Client: The target is the probable DNA-directed RNA polymerases I, II, and III subunit RPABC3 of Caenorhabditis briggsae: MAGIIFDDMFSVKSVDPDGKKFDRVSRYFCDAESFKMELIIDINSQIYPLKQNDKFRLVLATTLREDGLADEGEYDPKAEYPRIKQYEYVMYGKVYRLEDDDSGTDGGQLAAYASFGGLLMRLKGEAINLHGFEVDMNLYLLMKKTDF

The starting nanobody, numbered sequentially: EVQLVESGGGLVQAGGSLRLFCAASGFPFSQATMAWLRQAPGKRREWVALIRPNGKTFYAKSVKDRFTISRDNAKNTVSLQMNSLKPEDTAIYFCAKLANPFSPEPDSWGQGTQVTVSS

The predicted pose of the binder on its target:
Amino acid sequence: MAGIIFDDMFSVKSVDPDGKKFDRVSRYFCDAESFKMELIIDINSQIYPLKQNDKFRLVLATTLREDGLADEGEYDPKAEYPRIKQYEYVMYGKVYRLEDDDSGTDGGQLAAYASFGGLLMRLKGEAINLHGFEVDMNLYLLMKKTDF
Amino acid sequence: EVQLVESGGGLVQAGGSLRLFCAASGFPFSQATMAWLRQAPGKRREWVALIRPNGKTFYAKSVKDRFTISRDNAKNTVSLQMNSLKPEDTAIYFCAKLANPFSPEPDSWGQGTQVTVSS
């Protein structure tokens, strides 16, 4: 699929384990359905609440266009975007940091950090599974709960 | 038509080395991200190594520092140098092409070449 750099299933392991800082935002700690990936993500829980053991699909893409062409970072909410109609929650942001883990036993780990208007994401796993991330990359985050 | 043809597999003793080759045709090779995957008996297919058009490489944790992926854009080939081989490296190895350079999954792969590492 053009423009997609990450696509996996996650389940929520804990919600706000360090307490809430804002009433409208919750921090979710999630594991991939595969055991290789850890996700920490801030979500507007007023409009898209998740609870422990909820499962969801997470897609990260550089463009909403089906042809994969750059969209210049401008989201038009009145345009028809067939890709996003399949999803329930959308954020737009930027990768601001990539961290390598140089431990000899954990060589090949990567943590990608993105900000979506101040809502943070950390995605950590084997570097080969995160090969599509670059610093300063603009991203759309697309979510859909499964089994609903 | 995309074609990916692997070669260089065989039987090798633990601690030994082997070099795999992949001949590619039917697509703009120099613009593609190329990869090696493997599948051991009873296990899911897993990434081994990946190389972007610009030469940046990525390795699975289990093979990092033992395997080296490389590409030759003039010959449309990808190779995998495998050193310090272990019995757990026994698998069918597939050369693969990604749908786009940053895609999380391949869109094409070959028939594979068997690598067997004896203890």

Consultant: Every structure and binding effect discussed here is computed rather than measured.

Client: True or false: R52K/T57I/F102N changes binding very little.

Consultant: False; predicted binding improves greatly, making this the parent sequence. In the binder's CDR3, Phe102 lies against target Gly132 and Glu134, whereas Asn102 hydrogen-bonds to Glu134, plausibly suiting that charged loop better. In CDR2, Lys52 trades arginine's salt bridge with target Glu134 for closer engagement of target His131. Binder position 57 makes no lasting contact. No replacement earns the credit alone.

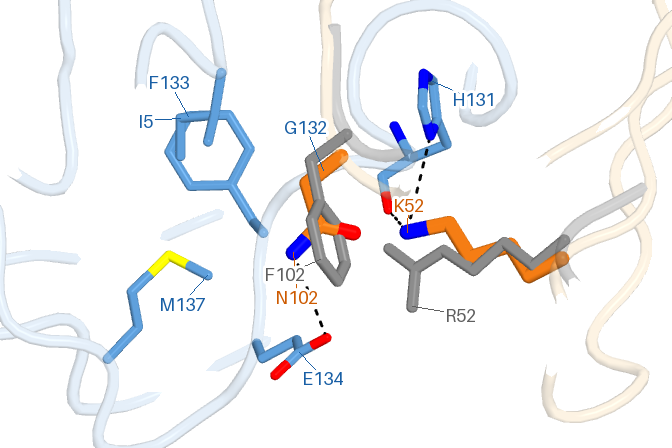
F102N and R52K near target His131, Gly132 and Glu134, with old side chains gray, new ones orange and target residues blue. In every panel, a dashed line is a polar contact in that particular model; the text goes by what most predictions agree on, which may be fewer bonds.

Client: Is K56R/F58Y/P104I a gain or a loss?

Consultant: A predicted wash, so the parent sequence stays. Binder Tyr58 reaches target Thr105. Binder Ile104, having the backbone NH that proline lacks, hydrogen-bonds to target Ile4 and also touches Asp7. The added contacts bring no evident benefit.

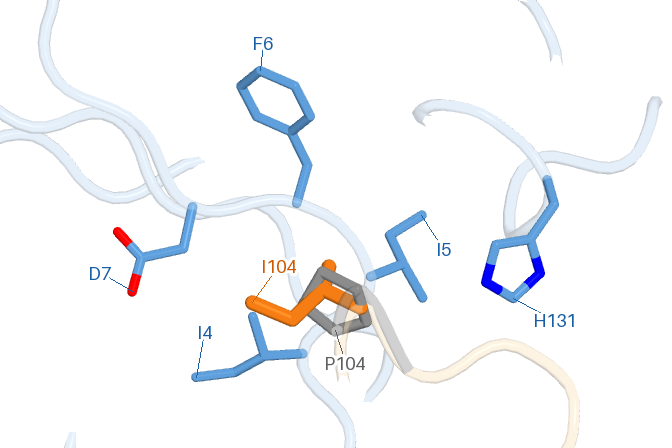
P104I beside target Ile4 through Asp7.

Client: Say what K56R/F58Y/Y59N/P104I does to the interaction.

Consultant: It tightens the predicted interaction and becomes the parent sequence. Only Y59N, in CDR2, distinguishes this round from the previous one. Tyrosine merely grazes target Glu126 and Ile128; asparagine hydrogen-bonds to target Asp106 and pairs its backbone with the neighboring Thr105 and Gly107. The smaller, polar side chain probably lets that loop settle closer.

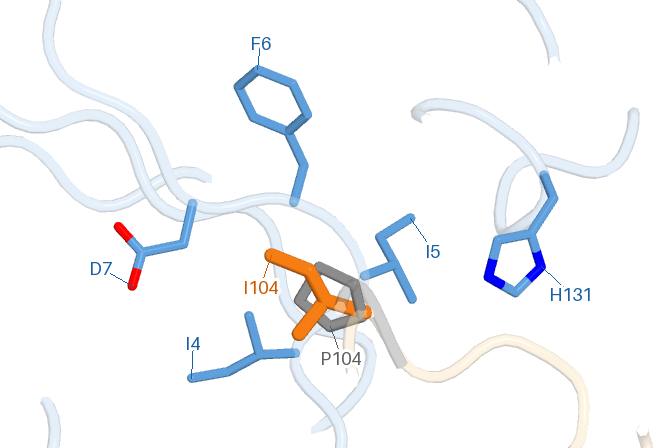
P104I with target Ile4, Ile5, Phe6 and Asp7.

Client: True or false: Q31D/P53Y/R56K/N59Y makes little difference.

Consultant: False; modelled binding deteriorates. Binder Tyr53 gains a hydrogen bond to target Glu134, but Tyr59 gives up the bonds to the target's Thr105–Gly107 loop, which likely matters more.

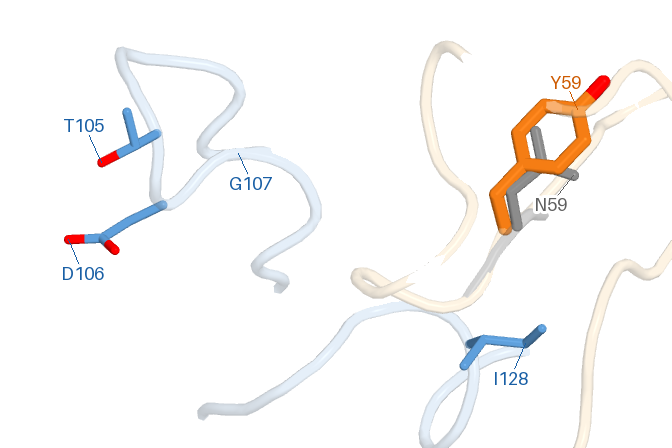
N59Y beside target Thr105, Asp106 and Gly107.

Client: Would you call N59Y/N102Y/I104P a gain or a loss?

Consultant: A large predicted loss. Binder Tyr59 releases the target's Asp106 loop, Tyr102 lacks asparagine's hydrogen bond to target Glu134, and Pro104 cannot donate the backbone bond to target Ile4. Both CDR3 positions still touch the target, suggesting that packing alone is insufficient.

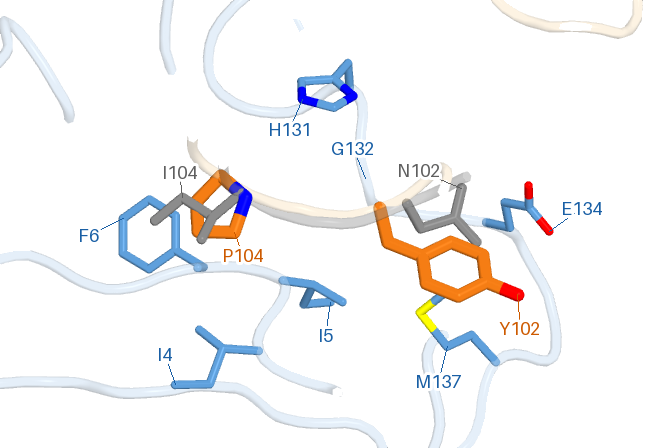
N102Y and I104P near target Ile4, Ile5 and Glu134.

Client: What does T33N/P53Y/N59Y/N102L do to the interaction?

Consultant: It loosens the predicted interaction sharply. No reliable binding arrangement emerges, so new contacts cannot explain it. Removing the binder's hydrogen-bonding Asn59 and Asn102 is a plausible cause.

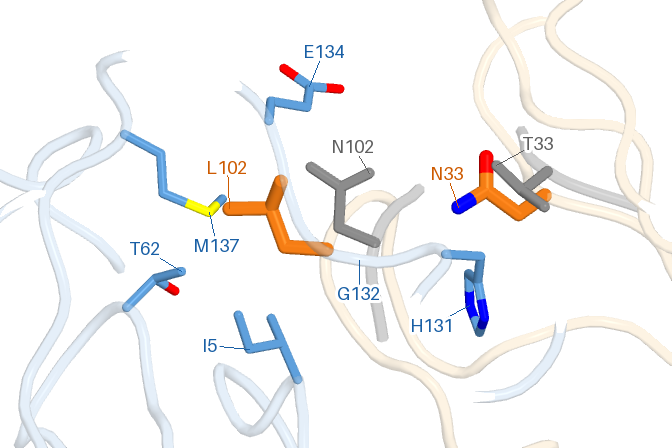
N102L and T33N with target His131, Gly132 and Glu134.

Client: True or false: Q31D/N59Y/N100G/N102K leaves binding much the same.

Consultant: False; computed binding deteriorates greatly. Binder Lys102 forms a salt bridge with target Glu134, but Tyr59 holds the target's Asp106 loop only by a backbone bond, and binder Lys52 loses a hydrogen bond to target His131. Complementary charge does not rescue this combination.

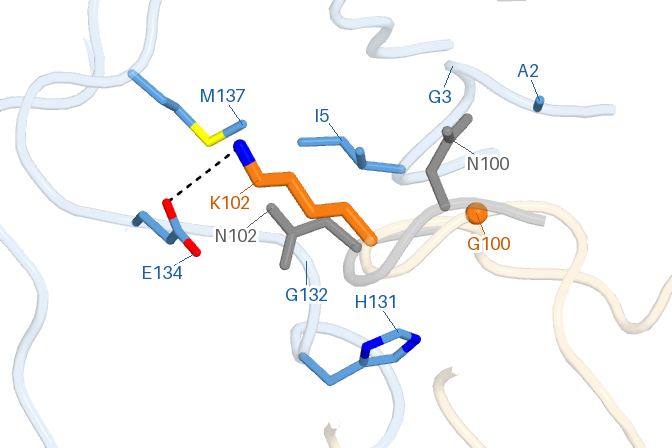
N102K and N100G near target Ala2, Gly3 and Glu134.

Client: In your view, is F29V/K52R/Y58F/N59Y a gain or a loss?

Consultant: A loss, by prediction. Binder Arg52 recovers the salt bridge to target Glu134, but Phe58, lacking the hydroxyl, no longer reaches target Thr105, and Tyr59 drops its bonds to the same loop. Losing that loop probably outweighs the charge pairing.

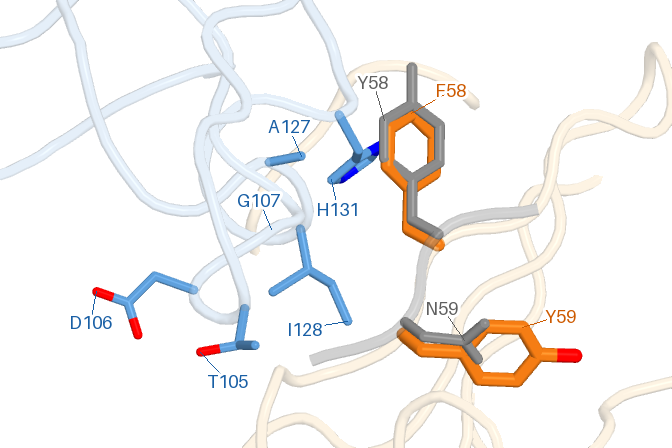
Y58F and N59Y near target Thr105, Asp106 and Ile128.

Client: Say what Y58W does to the interaction.

Consultant: It loosens the modelled interaction drastically. Binder Tyr58 sits against target Thr105, His131 and the helical Ala127 and Ile128. Tryptophan yields no trustworthy complex, so crowding by its larger ring is only an inference.

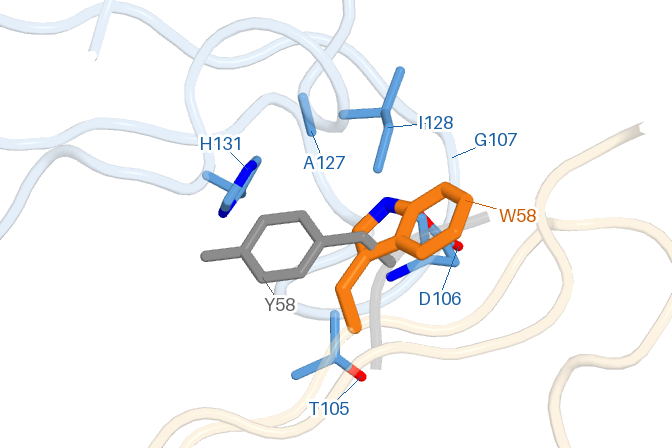
Y58W among target Thr105, Ala127, Ile128 and His131.

Client: True or false: N59Y/N100M/I104F hardly alters binding.

Consultant: False; expected binding weakens. Binder Phe104 adds contact with target Phe35, while Met100 only skims the surface. Tyr59 again forfeits the bonds around target Asp106, the likeliest cost.

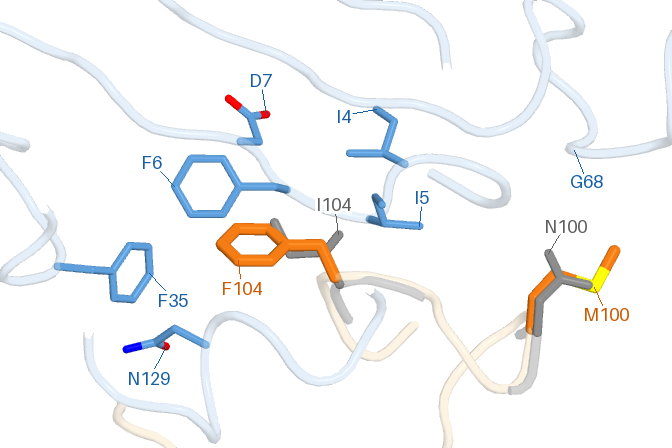
I104F and N100M with target Ile4, Phe6, Phe35 and Gly68.

Client: Is N102Y alone a gain or a loss?

Consultant: A predicted loss. Binder Tyr102 still hydrogen-bonds to target Glu134, but Lys52 loses a bond to target His131, and Ile104 its backbone bond to target Ile4. The bulky ring seemingly unsettles its neighbors.

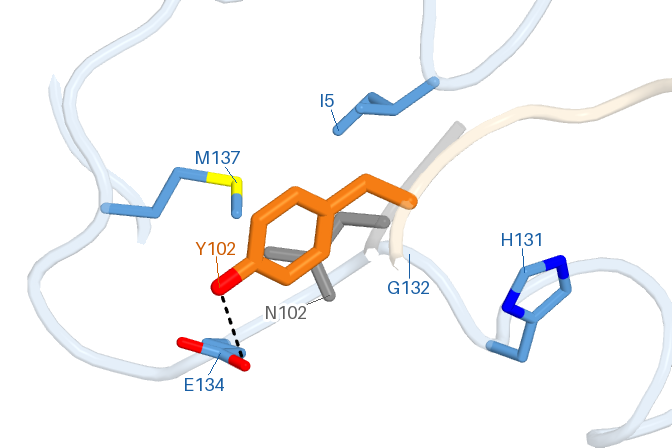
N102Y beside target Gly132, Glu134 and Met137.

Client: What does P28T/N59Y/N100G do to the interaction?

Consultant: It loosens the computed interaction. Binder positions 28 and 100 have little or no contact before or after, so suspicion falls on Tyr59 letting go of target Thr105, Asp106 and Gly107.

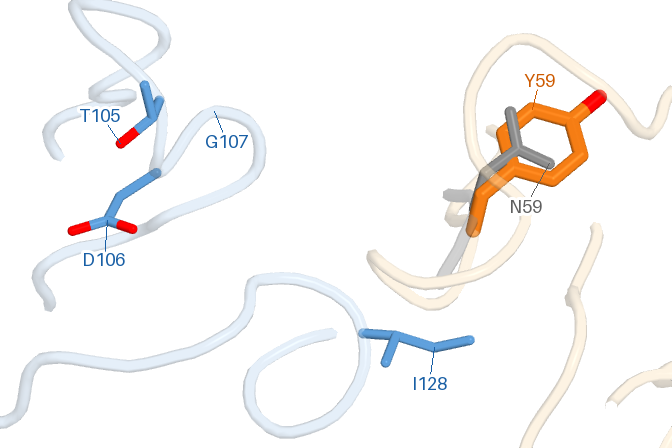
N59Y with target Thr105 through Gly107 and Ile128.

Client: True or false: I104F alone changes binding very little.

Consultant: False; predicted binding improves, and this becomes the parent sequence. Binder Phe104 keeps the backbone bond to target Ile4 and the packing along Ile4 through Asp7, while extending to target Phe35. Its aromatic ring appears to cover this largely hydrophobic patch more fully.

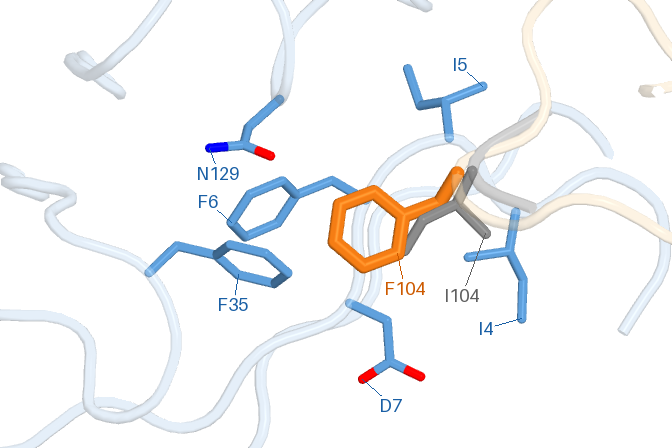
I104F beside target Ile4 through Asp7 and Phe35.

Client: Would you judge Q31D/N100G/F104I/P106I a gain or a loss?

Consultant: Seemingly neither; predicted binding holds, and the parent sequence stays. Binder Ile104 loses target Phe35, while binder Ala99, Asn102 and Ser103 pick up target Ala2, Met137 and Met1, respectively. These may compensate, though the contacts do not settle it.

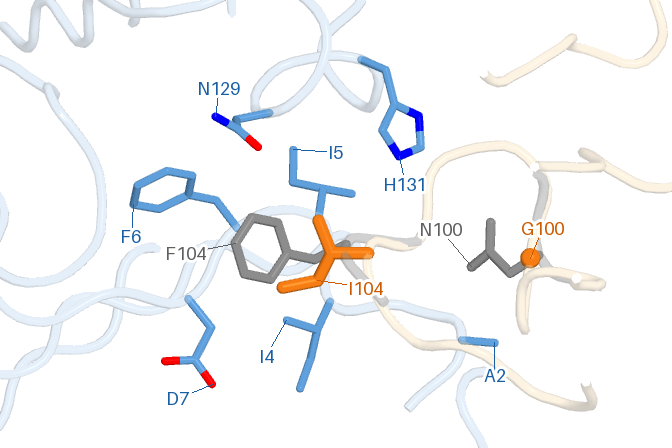
F104I and N100G near target Ala2 and Ile4 through Asp7.

Client: Say what P28T/N59Y/N102Y/F104I does to the interaction.

Consultant: It loosens the predicted interaction greatly. Binder Tyr59 leaves the target's Asp106 loop, Tyr102 packs more widely but loses the hydrogen bond to target Glu134, and Ile104 slips off target Ile4 and Phe6. Several anchors apparently weaken together.

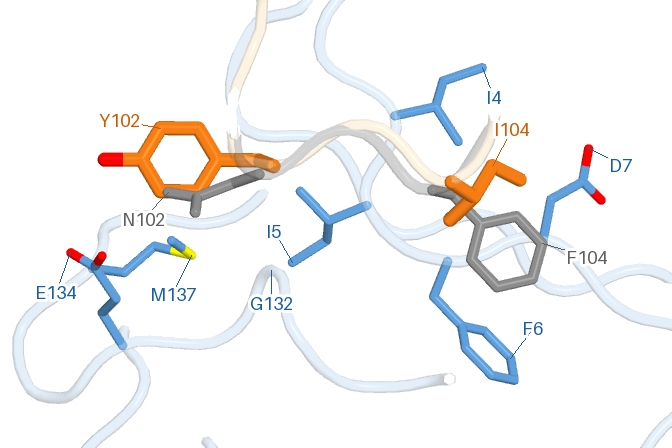
N102Y and F104I with target Ile4 through Asp7 and Glu134.

Client: True or false: K52R/P53Y/N59Y/F104P has little effect on binding.

Consultant: False; modelled binding deteriorates severely, and the binder shifts position. Its Pro104 abandons the target's Ile4 and Phe35 patch for Ile128 and Asn129, and its Tyr59 loses the loop bonds. Binder Arg52's salt bridge with target Glu134 does not make up the difference.

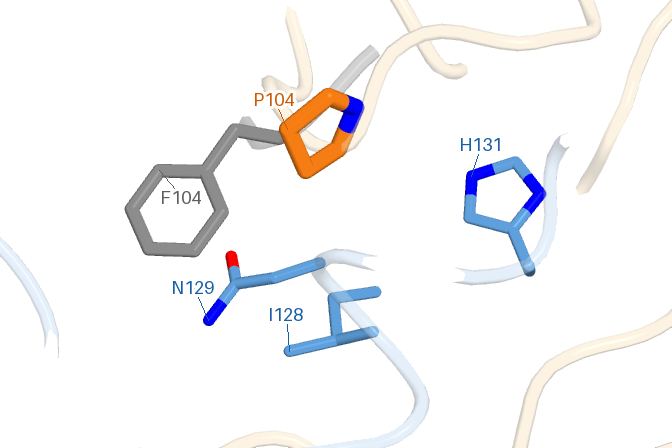
F104P near target Ile128, Asn129 and His131, with the old binder laid onto the new pose.

Client: Which design is best overall?

Consultant: The one carrying R52K/K56R/T57I/F58Y/Y59N/F102N/P104F, with a confidently modelled interface and far better predicted binding than the start: EVQLVESGGGLVQAGGSLRLFCAASGFPFSQATMAWLRQAPGKRREWVALIKPNGRIYNAKSVKDRFTISRDNAKNTVSLQMNSLKPEDTAIYFCAKLANPNSFEPDSWGQGTQVTVSS

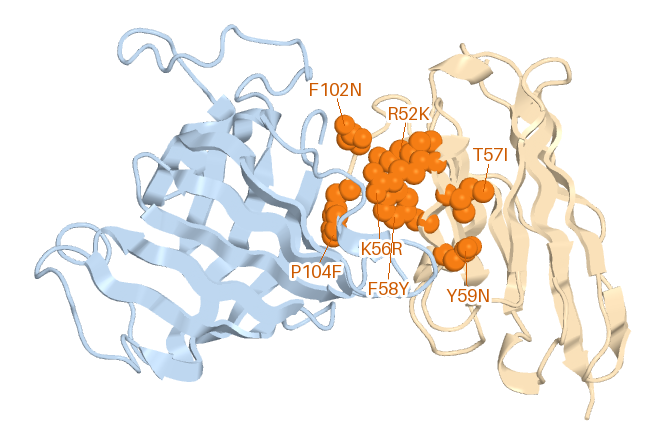
The final complex, target pale blue and binder pale orange, with side chains that differ from the start as orange spheres.

Client: What does this target want from a binder?

Consultant: The predictions favor small hydrogen-bonding side chains at binder positions 59 and 102: asparagines facing target Asp106 and Glu134, respectively. At 104 they favor phenylalanine, bonding through its backbone to target Ile4 and reaching target Phe35. Binder Trp47, Leu50 and Tyr58 supply packing around target Ile128 and His131, while binder Lys52 and Ser103 hydrogen-bond to that histidine. The replacements at 52, 56, 57 and 58 are retained without separate evidence of benefit.

The predictions argue against tryptophan at 58 and tyrosine at 59 or 102. Less directly, they discourage proline at 104 and giving up the loop hydrogen bonds in exchange for a salt bridge.